Mutating a minibinder against a Paenibacillus DinB-like protein

The target was a DinB-like domain-containing protein from Paenibacillus.

Target sequence: MEKRSIDRLEGFVQAIPAKIEQLGCEHMRVPRSEGKWSRLQILGHLCDSAIHNLIRFIDAQHTSGRYTVTSYNQDAWVVAQRYETASVEEVLALWESVNLSILRVISSIPEESLSSSQVLLPDGEIRTLLWLVDDYVEHLNHHLRQILDVD

Starting binder sequence: VLTPEDWDAIEARAERHLREAERMRREGISPRAAEQEERLRIFLRRLREGRAAGGTTVDEESKALVRGMRQ

The two are predicted to dock like this:
């Protein structure tokens, strides 16, 4: 399970930069519809998601008992980062770099720790650290499909 | 089965997030802030009611209210 998610994430990091570069700056910045994030803002949100999950993947390994996962204000992050006017190249570089860090971290987690470390989600679900890794990659896939217009 | 500590943690984090959503609505930072605020208020009410009734888990309707906010 985690090896499958590691392989998926590695594949995304290798393939996605070129696909986003092919879309071009204008396409990335165009609003998708009223009140919706542009593709560039979605990519930025994926950077913010990666940052929060990198912290979780590290901290959960060093927490006795259940690690409490907190929600965060996604809109406040997208605004504060100024993704709407940021360089596509710079946001893509951030996305790639943070996900390479995640790959190093999750590839190093002992298999026993993935299944035995527990996380408490904001909704009250108790899951394994493995589940949280899989959920991160699923969320990443969901938004990459939105950016690339793949349904 | 949630422990008393688990219930406390869920409640405390939701309260913090609610206060942040209220601030964002007042400051006009996000068009989604009002909806997020409403969902968090309902979540907290249901969470407290379920705990007081001796519940051992958060019900599925309550979970749906905050789904996605951590991603």

All structures here were computed, and each outcome reflects a prediction about the interface rather than a measured affinity.

The first step combined F43Y and E60R, and predicted binding was greatly reduced. The binder's Phe43, in helix 2, had rested against target Asp123, while its Glu60, in helix 3, lay near the like-charged target Glu125. The mutant could not be placed reliably on the target, so there were no new contacts to explain the loss. The starting design remained the parent sequence.

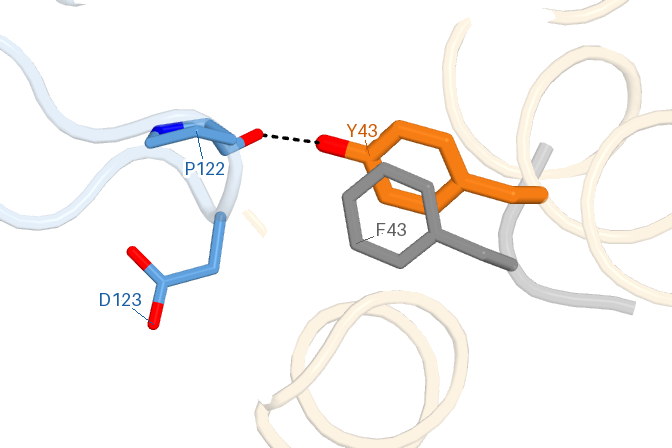
F43Y beside target Pro122 and Asp123, with the old side chain in gray, the new one in orange and target residues in blue. In every panel, a dashed line is a polar contact in that particular model; the discussion ignores those that don't recur across predictions.

R70F, in the binder's C-terminal loop, made predicted binding much stronger. Arg70 had formed a salt bridge with target Asp135, but it also put a positive charge near target Arg56. Phe70 gave up the salt bridge while keeping the backbone hydrogen bond to Arg56 and the packing against target Val69, Ser71, Leu121, Pro122 and Trp131. A neutral ring probably suited this largely nonpolar pocket and relieved the repulsion. The mutant became the parent sequence.

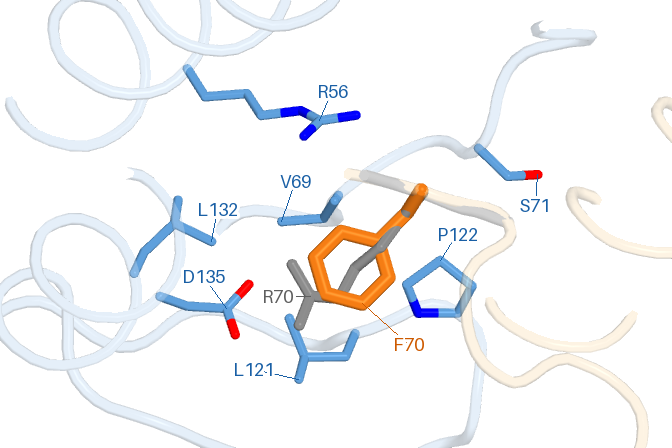
R70F among target Arg56, Val69, Ser71, Leu121, Pro122 and Asp135.

With Q36H and V66F together, predicted binding was reduced. Binder position 36, in helix 2, only grazed the target with either residue. In helix 3, Phe66 added target Pro122 to the Asp123 contact that valine had made, but binder Phe70 lost its packing on target Val69 and Trp131. The extra bulk may have disturbed the pocket, though neither mutation was tested alone. Both were dropped.

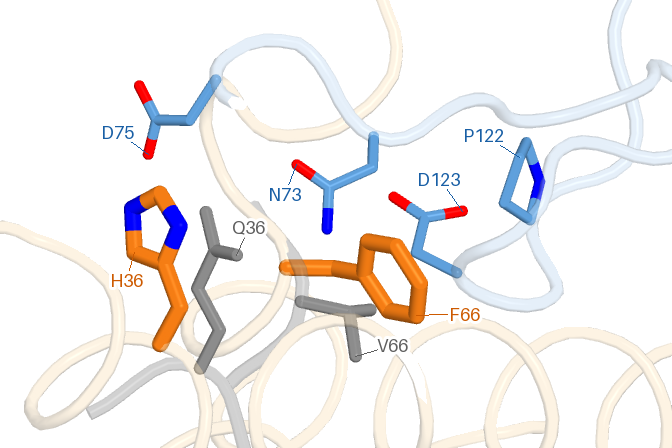
V66F and Q36H with target Asn73, Asp75, Pro122 and Asp123.

V1I and L2V, at the binder's N terminus, also gave weaker predicted binding and were discarded. Position 1 stayed marginal, while the shorter Val2 lost the packing that leucine had made on target Ile126. That hydrophobic contact may have mattered, but binder Phe70 also lost some packing, and the pair could not be separated.

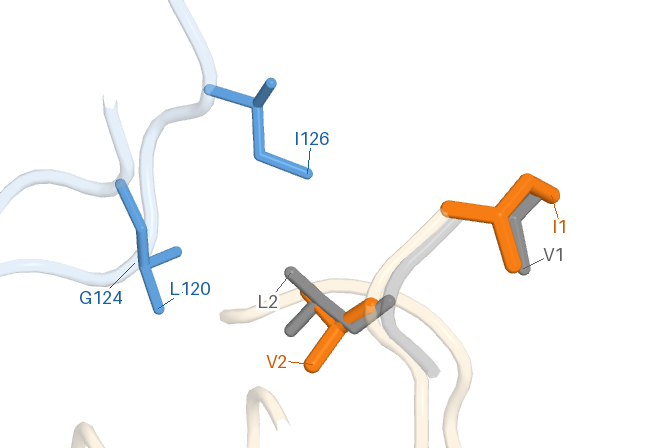
L2V and V1I near target Leu120, Gly124 and Ile126.

The next step, F70L, sharply reduced predicted binding. Of phenylalanine's contacts, leucine retained only target Pro122, and the neighboring binder Gln71 lost its hydrogen bond to target Asp135. Hydrophobicity alone was evidently not enough, and the pocket seemed to need a larger, flatter side chain. Phe70 stayed.

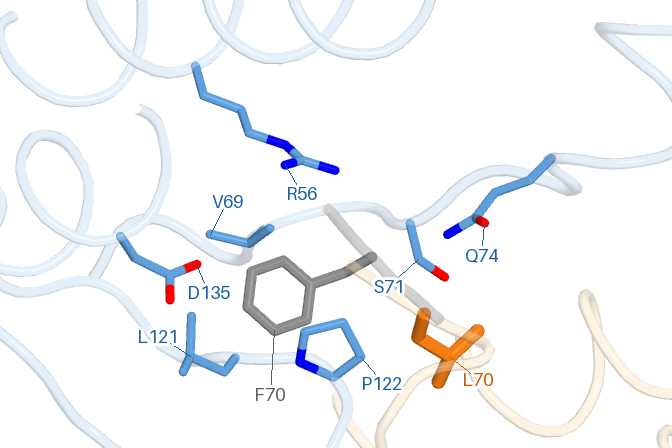
F70L with target Arg56, Val69, Ser71, Leu121, Pro122 and Asp135.

Predicted binding was weaker after E20A, in helix 1, and the mutation was not kept. Both glutamate and alanine made only glancing contact with target Asn73, so the local contacts did not explain the result.

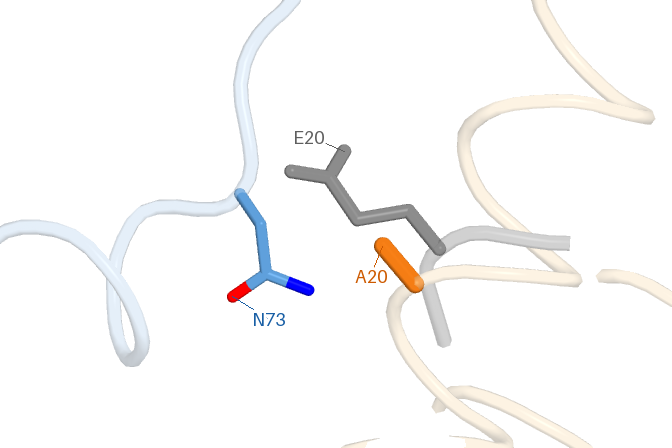
E20A beside target Asn73.

E20K, at the same position, left predicted binding much weaker and was set aside. Lysine also scarcely reached target Asn73, while binder Asp6 lost its packing on target Arg66 and binder Arg13 its hydrogen bond to target Thr70. Since removing the negative charge hurt and reversing it hurt more, Glu20 may have acted through longer-range electrostatics or by stabilizing the binder's fold.

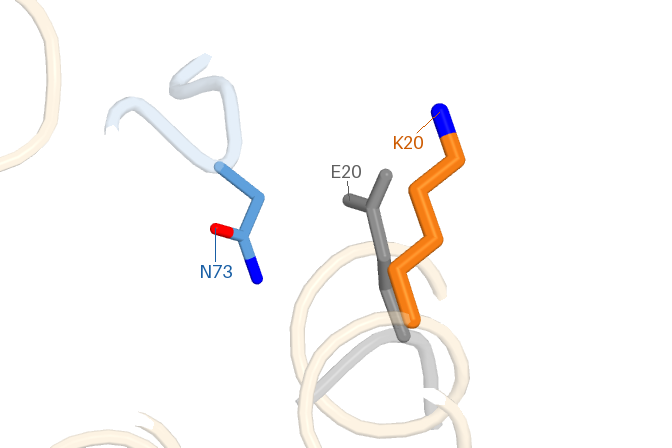
E20K beside target Asn73.

I10M, earlier in helix 1, reduced predicted binding. Methionine lay against target Leu120 and Gly124 just as isoleucine had, but the binder's Leu2, Asp6 and Arg13 each lost a contact. The branched, more rigid isoleucine may have seated this end of the helix better, and it was retained.

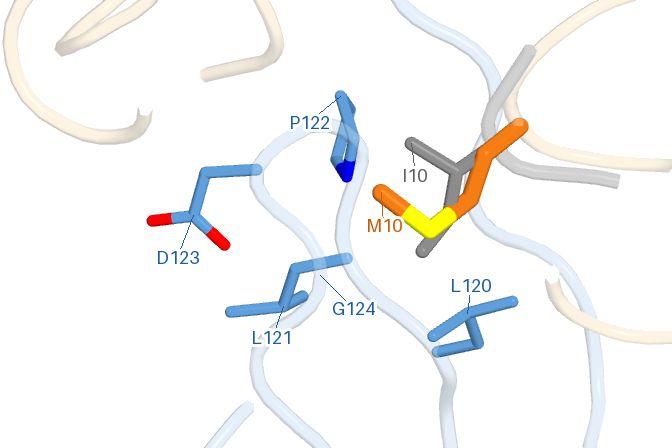
I10M against the target stretch from Leu120 to Gly124.

With F70K, predicted binding fell steeply. Lysine reached much of the pocket and formed a salt bridge with target Asp135, but it brought a positive charge back beside target Arg56, and binder Gln71 lost its hydrogen bond to Asp135. As with arginine, the salt bridge apparently did not repay the cost of placing a charge here. The parent sequence kept its phenylalanine.

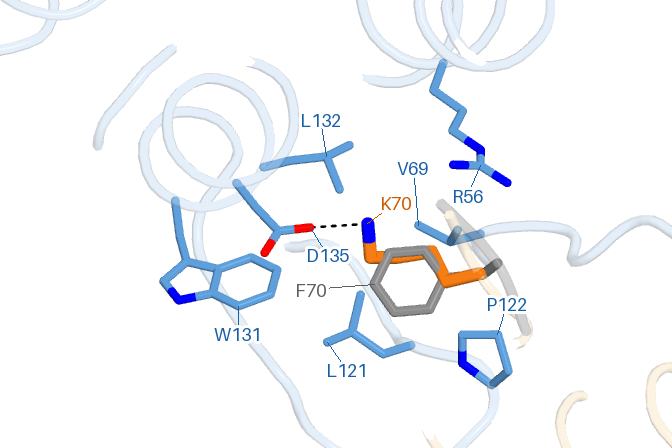
F70K among target Arg56, Val69, Leu121, Pro122, Trp131 and Asp135.

R13Q, in helix 1, improved predicted binding. Arg13 had lain along target Thr68 and Thr70, hydrogen bonding to the latter. Gln13 instead bonded to the backbone of target Val69 and Ser71 and packed on Thr70 and Pro122. An amide can both donate and accept hydrogen bonds, which probably suited the exposed backbone of this target loop. The gain came despite binder Phe70 losing some packing, and the mutation joined the parent sequence.

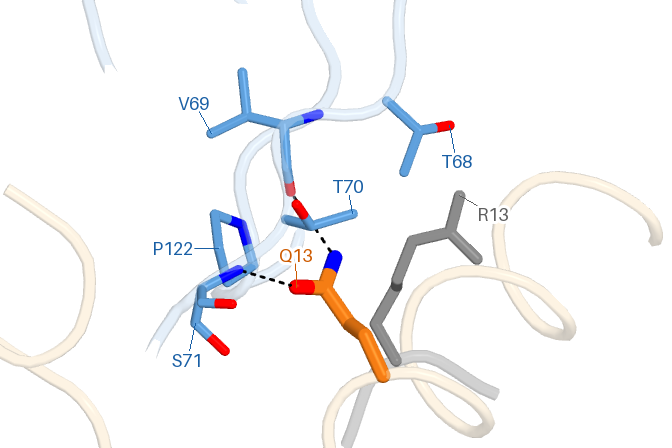
R13Q with target Thr68, Val69, Thr70, Ser71 and Pro122.

Pairing H17A with E20A left predicted binding essentially unchanged. The alanines removed the hydrogen bond from binder His17 to target Ser71 and the packing of both helix 1 residues on target Asn73. Binder Gln13 picked up a new hydrogen bond to Ser71, perhaps compensating. E20A alone had been unfavorable in an earlier parent sequence, so its effect seemed to depend on context. Neither mutation was carried forward.

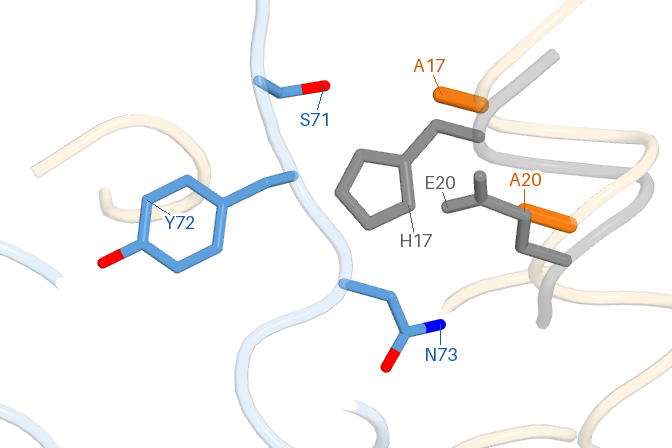
H17A and E20A near target Ser71, Tyr72 and Asn73.

Q13N and F70W together produced stronger predicted binding. The binder's shorter Asn13 gave up target Val69 and Pro122 but hydrogen bonded to both the backbone and side chain of target Ser71. Binder Trp70 kept the backbone bond to target Arg56, packed on Val69, Leu121, Pro122 and Asp123, and hydrogen bonded to Asp135. Its indole could plausibly fill the pocket and engage the aspartate without carrying a charge, although the credit could not be divided between the mutations. Both entered the parent sequence.

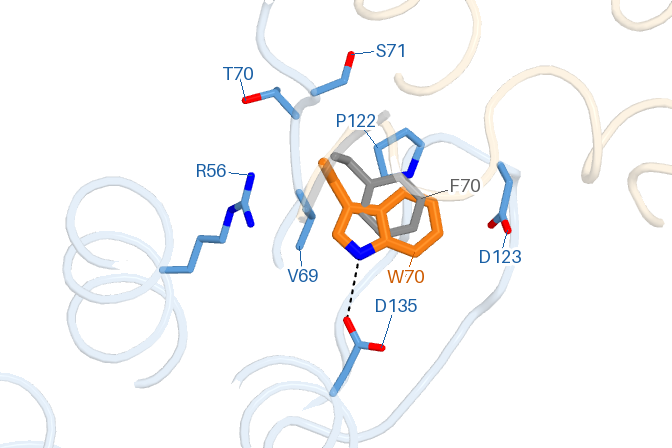
F70W with target Arg56, Val69, Ser71, Pro122, Asp123 and Asp135.

The step combining N13S and Q36H weakened predicted binding and was not kept. Binder Ser13 made the same kinds of contact as asparagine with target Thr70 and Ser71. Binder Gln36, however, had by now formed a hydrogen bond to target Asp75, which histidine lost. Q36H had appeared in both of its steps alongside another mutation, so it was a suspect rather than an established cause.

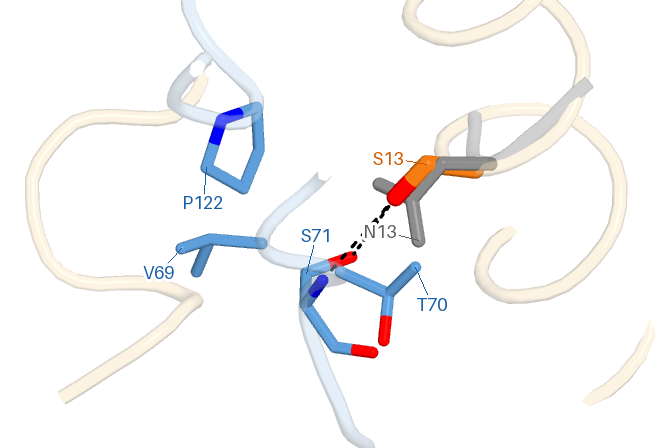
N13S near target Val69, Thr70, Ser71 and Pro122.

M69L, in the binder's C-terminal loop, made no real difference to predicted binding. Both residues paired with target Tyr72 through a backbone-to-backbone hydrogen bond, which likely explained why the side chain could be swapped. Met69 stayed.

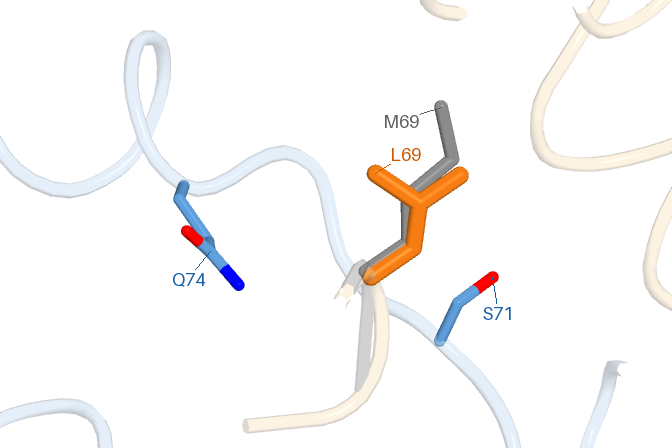
M69L near target Ser71 and Gln74.

Predicted binding was reduced by A21R, in helix 1. Arginine touched target Asn73 as lightly as alanine had, while binder Arg16 and His17 lost their hydrogen bonds to target Ser71. The long, charged side chain may have unsettled this part of the helix, and alanine was retained.

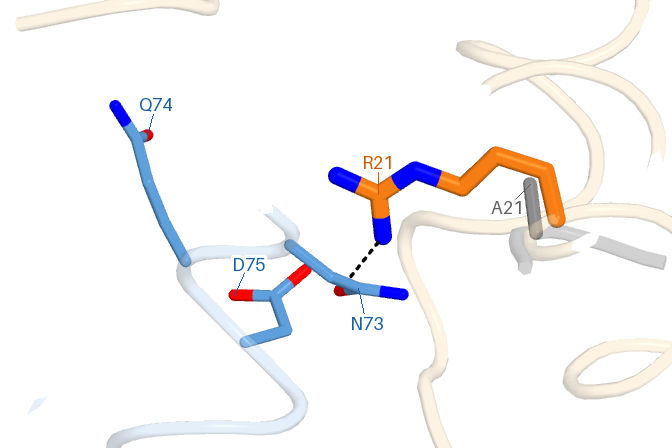
A21R near target Asn73, Gln74 and Asp75.

After R32E and E60Q, predicted binding was about the same. In the binder's helix 2, Glu32 lost arginine's salt bridge to target Asp75 and its hydrogen bond to the backbone of target Gly35. Binder Gln60 removed the like-charge pairing with target Glu125. The effects may have cancelled, or both may have been small. The parent sequence did not change.

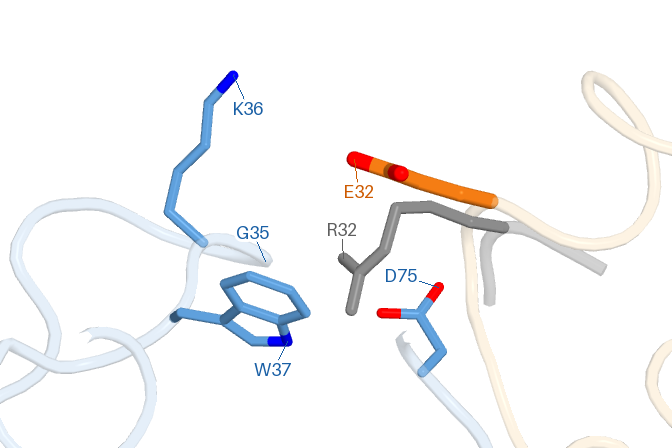
R32E near target Gly35, Lys36, Trp37 and Asp75.

M24I left predicted binding effectively unchanged and was not adopted. This helix 1 position stayed against target Ala76 and traded target Asp75 for Asn73, suggesting that either hydrophobic side chain could cover the patch.

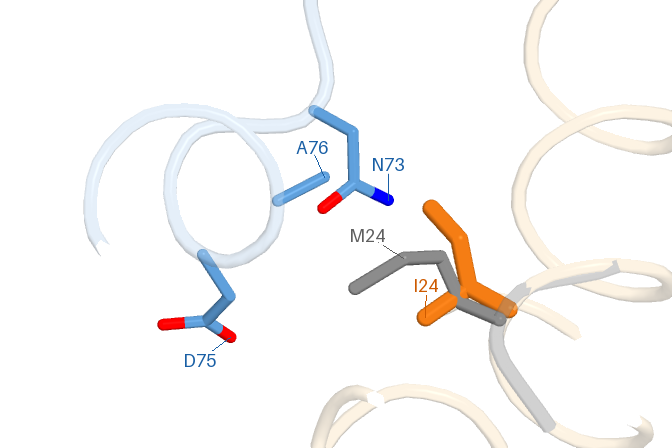
M24I with target Asn73, Asp75 and Ala76.

With R32Y, predicted binding again held level. Tyrosine kept the hydrogen bond to the backbone of target Gly35 and packed against that residue, but gave up the salt bridge to target Asp75. That bridge therefore appeared dispensable, at least with tyrosine in its place. Arg32 remained.

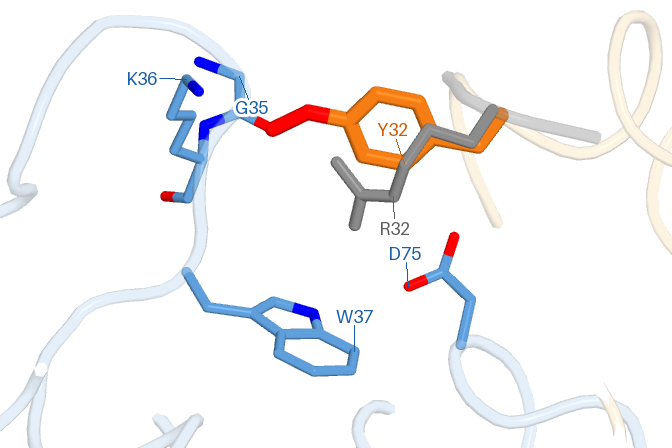
R32Y near target Gly35, Lys36, Trp37 and Asp75.

The best design came from the Q13N and F70W step. It differed from the start by R13N and R70W, and its predicted binding was much stronger, with a confidently modelled interface.

Final binder sequence: VLTPEDWDAIEANAERHLREAERMRREGISPRAAEQEERLRIFLRRLREGRAAGGTTVDEESKALVRGMWQ

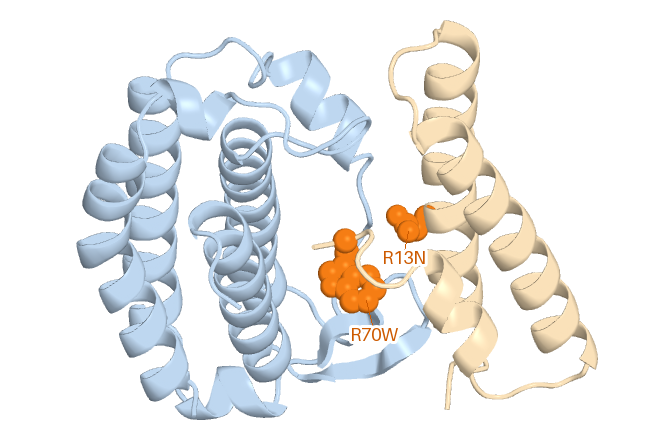
The final complex, with the target in pale blue, the binder in pale orange and side chains that differ from the start as orange spheres.

Above all, the predictions favored a large, neutral aromatic residue at binder position 70, in the target pocket around Val69, Leu121 and Pro122. Phenylalanine did far better than leucine, lysine or arginine, and the best design used tryptophan, which also bonded to target Asp135. At binder position 13 they favored a neutral amide able to hydrogen bond with the target loop around Ser71. The backbone of binder residues 68 to 71 and the Gln71 bond to target Asp135 supported the modelled interface, as did hydrophobic packing by binder Leu2 and Ile10 on target Ile126 and Leu120.

Binder positions 24, 32 and 69 tolerated the substitutions tried. The predictions argued against a positive charge at binder positions 20, 21 or 70, against methionine at 10 and, depending on context, against alanine at 20. Mutations at binder positions 1, 2, 36, 43, 60 and 66 fared poorly only in pairs, so the evidence for keeping those residues was less direct.